# Fitting a nanobody to a grass leucine-rich repeat

A tryptophan sits on a loop beside a row of parallel strands, offering a binder a broad aromatic face and a ring NH for hydrogen bonding. It belongs to our target, a disease resistance R13L4/SHOC-2-like LRR domain-containing protein from the grass family, Poaceae. The binder is a 122-residue nanobody.

Target sequence: MVMFVSLMTELTTFVWHTTKTNCPAEMMNVIVNMPHLVYIYLEQFNVLDKLPESHHFPQSLRELHLSADVIKQDPMPILEKLPCLVVLVLQGYDGHTMCCSAQRFPCLQELQLFEFSIEEWRMEIGAMPKLSHLTFAWCKKMSKLPEGLLHLPSLTYLDLSYMPLISEDDNTLKELREKGCEVE

Starting nanobody: QVQLQESGGGLVQAGGSLRLSCAVSGSLPPFSTTDWYRQAPGKQRELVASLSRSGSTLYADSVKGRFTITRDNAKNTVYLQMNSLKPEDTAVYYCHARNYYPLIYKRSEDYWGQGTQVTVSS

Folding the sequences together gives this model.
Amino acid sequence: MVMFVSLMTELTTFVWHTTKTNCPAEMMNVIVNMPHLVYIYLEQFNVLDKLPESHHFPQSLRELHLSADVIKQDPMPILEKLPCLVVLVLQGYDGHTMCCSAQRFPCLQELQLFEFSIEEWRMEIGAMPKLSHLTFAWCKKMSKLPEGLLHLPSLTYLDLSYMPLISEDDNTLKELREKGCEVE
Amino acid sequence: QVQLQESGGGLVQAGGSLRLSCAVSGSLPPFSTTDWYRQAPGKQRELVASLSRSGSTLYADSVKGRFTITRDNAKNTVYLQMNSLKPEDTAVYYCHARNYYPLIYKRSEDYWGQGTQVTVSS
């Protein structure tokens, strides 16, 4: 037992695939006890009620994938504080609004949002300074792209998939193309 | 490795119904989408219906209200129920799955089935 626990603290990758569970305490204990994790994949939860606080995540974390049928809490106030995060993939936030603060997500280069119910994403100027690739897929309530995307200094690629309410005439979309952002 | 196999096509009279099946072997990632496409002779392949991993759906306007996409997780199978069929629905129907991977790694994957013929006679 002790030898296995010591070996687990040197792991760089953690994968948790599940059904019918709500972010159990065991997941929190694994994350807290594995400070060298670089990659975390938390997939196929039924309902994710709360995320761990930011300081409970490994500070070296580069990539986080988190999917649930329902995420009840806005994940961004917690995740935006992670200092080394490069790739973030999220599925299932059912709230109507989401925010991102200035200077947050300092290393984030790719963000993929699947099946978000958001209608509004408020981004402070200076948020996500390195974000280059953004995906919205199955965000069916989003009727216009957030104007805050125009203030993202590094954005070069936008993927819009299964977005039934976004018009080809969306003003933010037109302006992103004029700035040289590749839109798919 | 993911493989898709369609079945359930055939000949049906206008106004009739068919149910297509797409058996999925292997494991799809949680962010995958499963689609039905169709291709009539001499035409481009067109999207008919889409189903997200969580069960959200979208339909082409030409089939909305007549076709329904569903999934049976126990059988790892996606279905297309086609009601009120018209001669213009005649096509080869393809099951398709797309896995989303981070684009900075350039790792996206598309999987296609072999197709099943649907013929609707007037």
């Amino acid at each position: 037992m002790v030898m296995f626990v010591s070996l687990m603290t040197e792991l760089t990758t953690f994968v948790w695939h599940t059904t019918k569970t709500n972010c159990p305490a065991e997941m929190m204990n694994v994350i807290v006890n594995m400070p060298h994790l670089v990659y975390i994949y938390l997939e196929q939860f039924n309902v994710l009620d709360k995320l761990p606080e930011s300081h409970h995540f490994p500070q070296s974390l580069r990539e986080l994938h988190l999917s649930a049928d329902v995420i009840k809490q806005d994940p961004m106030p917690i995740l935006e504080k992670l200092p080394c995060l490069v790739v973030l993939v999220l599925q299932g936030y059912d709230g109507h609004t989401m925010c991102c603060s200035a200077q947050r997500f300092p290393c984030l280069q790719e963000l993929q949002l699947f099946e978000f119910s958001i209608e509004e994403w408020r981004m402070e100027i200076g948020a996500m300074p390195k974000l280059s690739h953004l995906t919205f897929a199955w965000c069916k309530k989003m009727s216009k792209l957030p104007e805050g995307l125009l203030h993202l200094p590094s954005l070069t690629y936008l993927d819009l998939s299964y977005m039934p309410l976004i018009s080809e005439d969306d003003n933010t979309l037109k302006e992103l193309r004029e700035k040289g952002c590749e839109v798919e | 490795q993911v493989q898709l196999q369609e079945s359930g096509g055939g000949l049906v009279q206008a106004g009739g119904s068919l149910r297509l099946s797409c058996a999925v072997s292997g494991s799809l990632p949680p962010f995958s989408t499963t689609d039905w496409y169709r291709q009539a002779p001499g035409k481009q392949r067109e999207l008919v219906a889409s189903l997200s991993r969580s069960g959200s759906t979208l339909y082409a306007d030409s089939v909305k209200g007549r076709f329904t996409i569903t999934r049976d997780n126990a059988k790892n199978t996606v279905y297309l129920q086609m009601n009120s069929l018209k001669p213009e629905d005649t096509a080869v129907y393809y099951c398709h799955a797309r896995n989303y991977y981070p684009l900075i790694y350039k790792r996206s994957e598309d999987y296609w089935g072999q197709g099943t013929q649907v013929t609707v006679s007037s």

Every structure and every change in binding here is predicted, and none is measured. Numbering runs sequentially along each chain and follows no antibody scheme.

The tryptophan is target W138. The nanobody's CDR1 and CDR2 loops gather around it and target Y162, while CDR3 lies across the strands. Each mutant is built on the current lead, the best design so far, and compared with it. Mutations always refer to the nanobody.

## CDR2 and the tryptophan

S52V+L58V probably leaves the nanobody binding far less tightly, by prediction. S52 hydrogen-bonds to target E115, which valine can only rest against. The shorter V58 still touches target W138 and Y162 but no longer reaches P164. The hydrogen bonds from binder T33 to target W138 and from binder D35 to target Y162 also vanish, suggesting that the whole patch is disturbed. Either mutation could be responsible, and neither is kept.

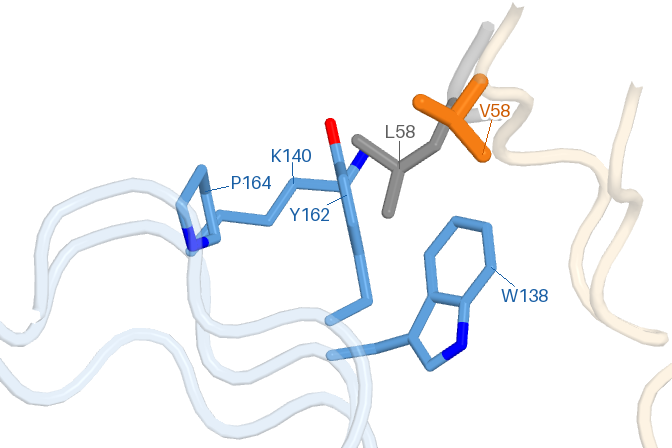
L58V near target W138, K140, Y162 and P164, with the old side chain in gray, the new one in orange and target residues in blue. Only one of the repeated predictions is pictured each time, with dashes for its possible hydrogen bonds; the text follows the consensus of the predictions, so the two can differ.

S56N makes an about equally good binder in the model. Asparagine keeps serine's contact with target W138 and adds a hydrogen bond to target E115, but the backbone of binder S54 loses its own bond to that glutamate. It looks like an even trade, and the starting design remains the lead.

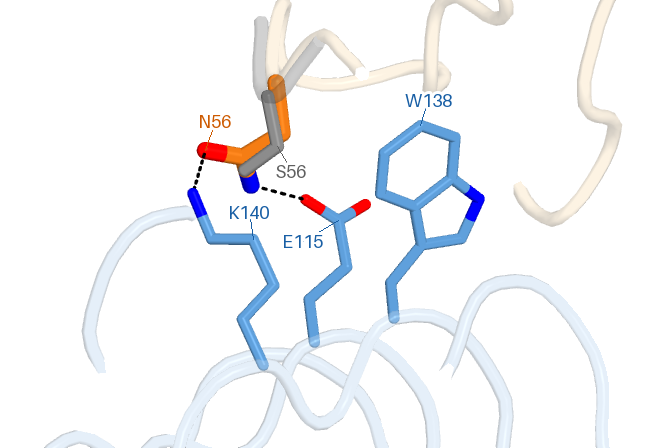
S56N beside target E115, W138 and K140.

## CDR3 along the strands

Next comes L103G, whose predicted binding is stronger than the current lead's. Glycine gives up leucine's packing against target E110, H133 and Y157 but keeps the backbone hydrogen bond to E110. The loop resettles: binder P102 and I104 shed some packing, I104 reaches target Q109, and binder R107 lies against target Y157 and forms a salt bridge with E182. Those new contacts may outweigh the lost ones. This mutant becomes the lead.

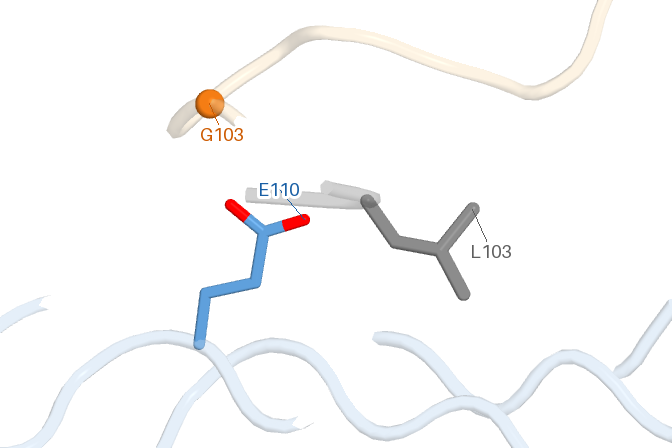
L103G near target E110, with the old binder laid onto the new pose.

## Around W138 and the far end of CDR3

Per the model, T33L+S56V probably lowers affinity sharply. Both original residues touch target W138, with T33 hydrogen-bonding to it and S56, in this lead, bonding to target E115. Neither leucine nor valine has a side chain that can form such bonds. That is a plausible cause, but the mutant has no reliable pose in which to check it, and the lead stands.

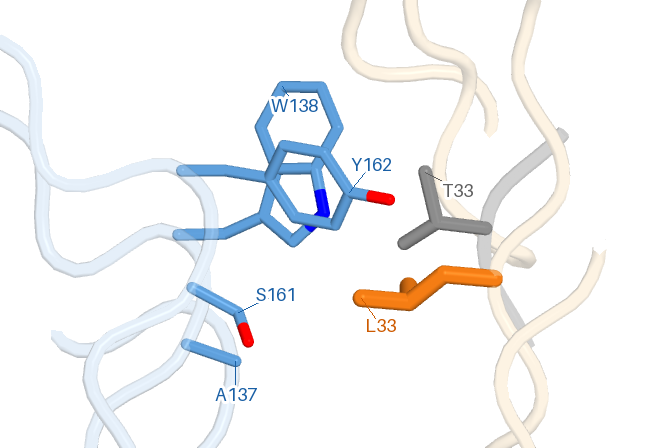
T33L with target A137, W138, S161 and Y162.

S56N+S108P probably tightens binding, the prediction says, and both mutations are carried forward. N56 makes the same contacts as the serine it replaces, bonding to target E115 and resting on W138. In CDR3, S108 grazes target D159, and proline grazes Y157 as well. Such faint changes do not explain the gain. Proline may stiffen the loop, but it is not tested alone, and the earlier S56N result comes from a different lead.

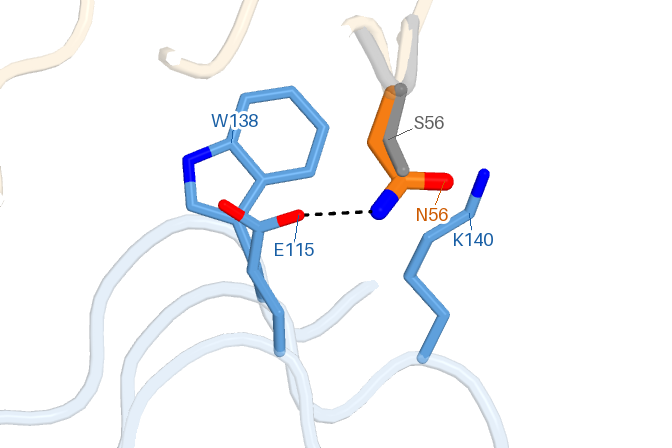
S56N among target E115, W138 and K140.

## CDR1 and CDR3 on the strand face

Y105L is predicted to leave the nanobody as good a binder as before. By now Y105 simply leans on target H133, and leucine does the same, although binder I104 slips away from target Q109. The aromatic ring and its hydroxyl seem dispensable here. The lead is unchanged.

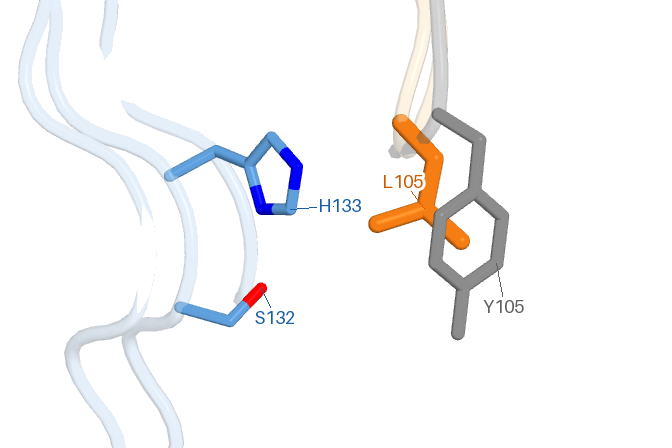
Y105L next to target S132 and H133.

For P30I+F31P, modelled binding is weaker than the current lead's, so the pair is dropped. Position 30 only brushes the target with either side chain. F31, however, spreads across target S67, V89, Q91 and F114, and proline retains only F114. Binder R98 also loses a hydrogen bond to target S161. The missing phenyl ring is the likeliest cause, though the two mutations are not separated.

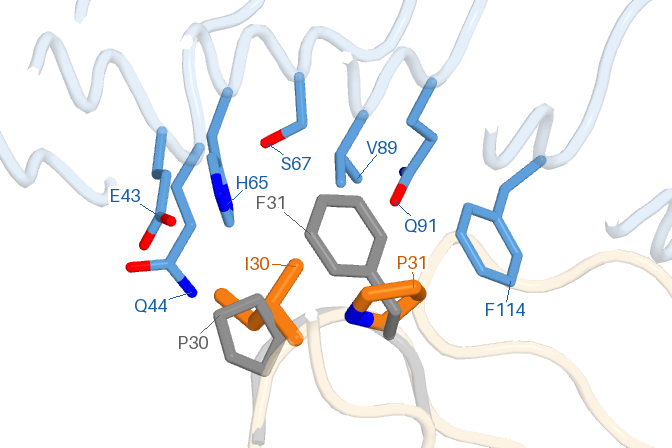
P30I+F31P facing target E43, H65, S67, V89, Q91 and F114.

According to the model, S32N+R98K probably has little effect on affinity. Neither residue at CDR1 position 32 holds a steady contact. R98, at the base of CDR3, forms salt bridges with target D159 and E184 and a hydrogen bond to S161. Lysine keeps all but the E184 bridge, so a positive charge in this acidic corner may be enough. The lead keeps S32 and R98.

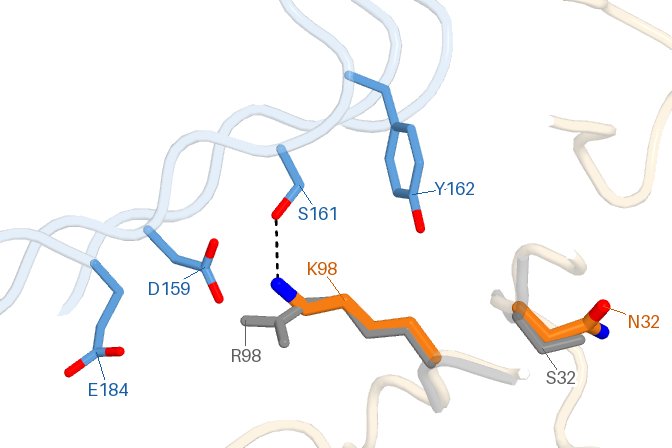
S32N+R98K with target D159, S161, Y162 and E184.

## The margins of CDR2 and CDR3

R53S+Y105G probably makes the nanobody bind more tightly in the model, and it becomes the lead. R53 only skims target Q44 and E115, and serine skims Q91 and E115. G105 gives up tyrosine's contact with target H133, while neighboring I104 gains one with target V86. Trimming two bulky, lightly engaged side chains may let the loops settle, but the credit cannot be divided between them.

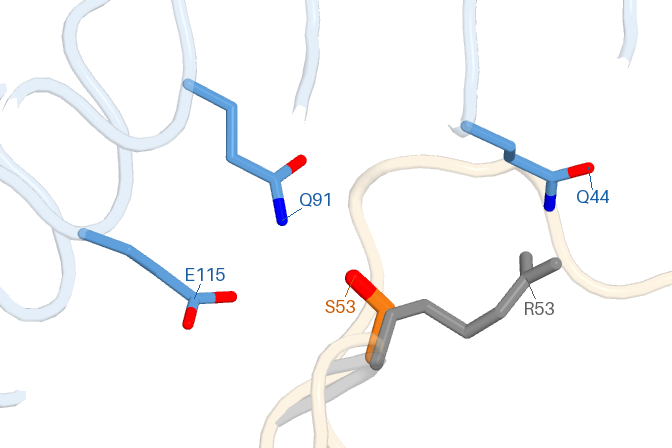
R53S near target Q44, Q91 and E115.

The reversal G103L leaves an equally good binder by prediction. The restored leucine hardly touches target E110, and the backbone hydrogen bonds to that glutamate shift from binder residues 103 and 104 to G105. Glycine's earlier advantage therefore seems to depend on the surrounding loop, which has since changed. G103 stays in the lead.

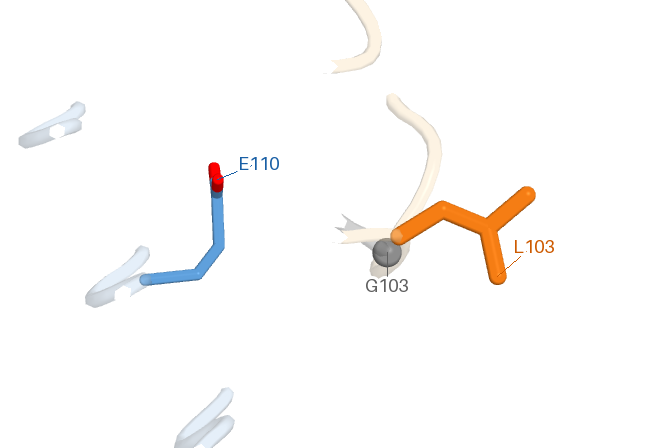
G103L beside target E110.

With P102S+P108S, computed binding is on par with the current lead's. S102 swaps proline's packing on target H65 for hydrogen bonds to H65 and E63, and S108 bonds to target D159. Meanwhile, binder I104 loses its hold on target V86 and V87. The polar gains may just offset the hydrophobic losses, and the lead retains both prolines.

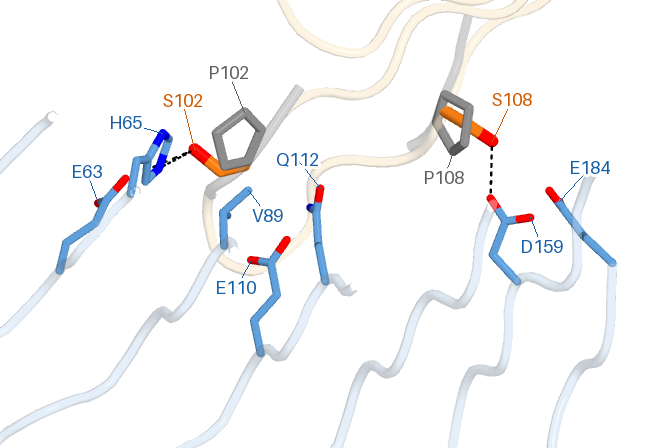
P102S+P108S with target E63, H65, E110, Q112 and D159.

## CDR1 and CDR2 across the aromatic residues

The model says D35E+S53N probably lowers affinity, and the pair is set aside. Like aspartate, E35 touches and hydrogen-bonds to target Y162, while position 53 stays marginal. The clearest loss is elsewhere, in the bond from binder R98 to target S161. The longer glutamate might nudge its neighbors, but the contacts leave the cause uncertain.

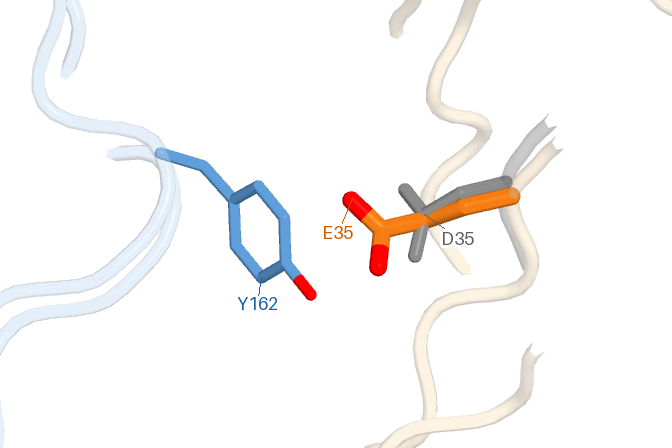
D35E against target Y162.

T33S+S54G probably leaves predicted binding just as tight. S33 preserves threonine's hydrogen bond to target W138 and its packing on W138 and Y162. G54 bonds to target E115 through its backbone, standing in for the serine contact, and binder S52 now rests against E115 too. The polar network survives, which fits the outcome. The lead does not change.

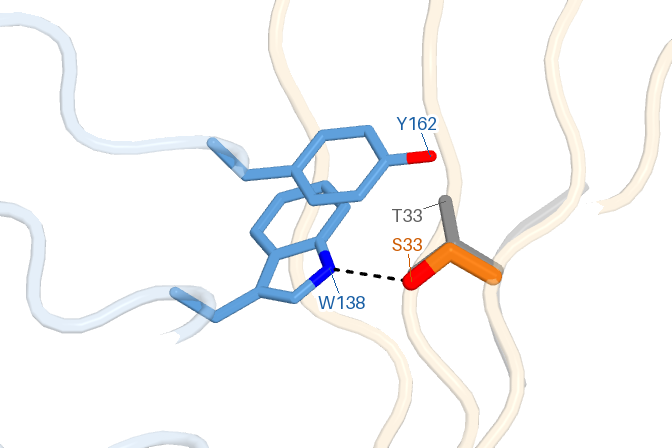
T33S beside target W138 and Y162.

F31V+N56E yields a weaker binder in the model and is not kept. Valine holds on to target V89 and F114 but misses S67 and Q91. E56 gains a salt bridge with target K140, yet it replaces a hydrogen bond to target E115 with a close approach of two negative charges. Binder P30 and Y100 gain contacts, while R98, P102 and I104 lose some. Both the smaller side chain and the repulsion could contribute.

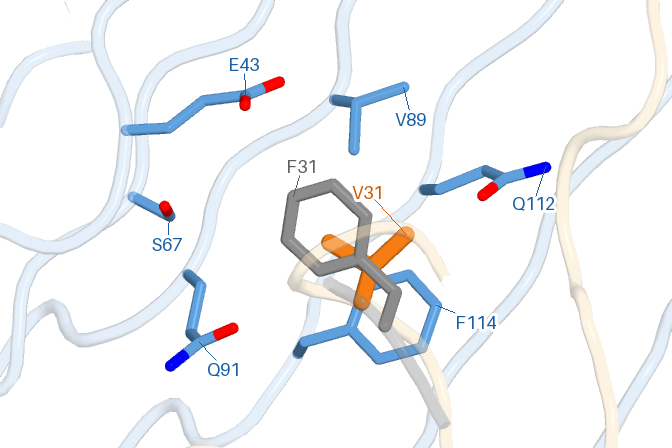
F31V over target S67, V89, Q91 and F114.

For S50G+L58G, predicted binding is weaker than the current lead's. S50 lies against target W138 and Y162, and L58 covers those plus K140 and P164. The glycines scarcely reach the aromatic pair. As with S52V+L58V, binder T33 and D35 lose their hydrogen bonds, and new contacts from binder L47, S52 and S53 apparently cannot compensate. Both mutants shorten L58, hinting that its bulk supports the patch.

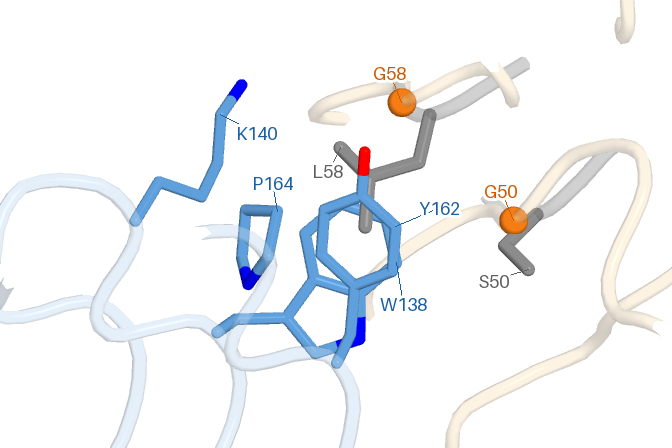
S50G+L58G near target W138, K140, Y162 and P164.

## The whole interface

The best design carries R53S+S56N+L103G+Y105G+S108P. It is predicted to bind far better than the starting nanobody, and its interface is modelled with confidence.

Final nanobody: QVQLQESGGGLVQAGGSLRLSCAVSGSLPPFSTTDWYRQAPGKQRELVASLSSSGNTLYADSVKGRFTITRDNAKNTVYLQMNSLKPEDTAVYYCHARNYYPGIGKRPEDYWGQGTQVTVSS

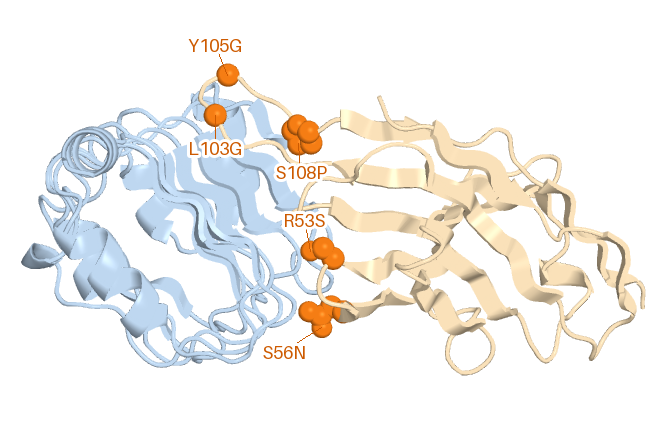
The final complex, with the target in pale blue, the binder in pale orange and side chains that differ from the start as orange spheres.

Around target W138 and Y162, the predictions favor a small hydroxyl side chain at binder position 33, aspartate at 35, serine at 50 and a full-length leucine at 58. Target E115 is best met by neutral hydrogen-bonding groups at binder positions 52, 54 and 56, with the backbone sufficing at 54.

On the strands, they favor phenylalanine at binder position 31 over target V89 and F114, and a positive charge at 98 facing target D159. The best design also rests Y100 on target F114, sets I104 against target V86 and V87, pairs R107 with target E182 and offers CDR3 backbone to target E110. Binder positions 53, 103 and 105 need no bulk.

Most of these preferences come from paired mutations, so they are provisional. With that caveat, the predictions argue against shrinking F31 or L58, lengthening D35, making the polar residues around target W138 hydrophobic, or placing a negative charge beside target E115.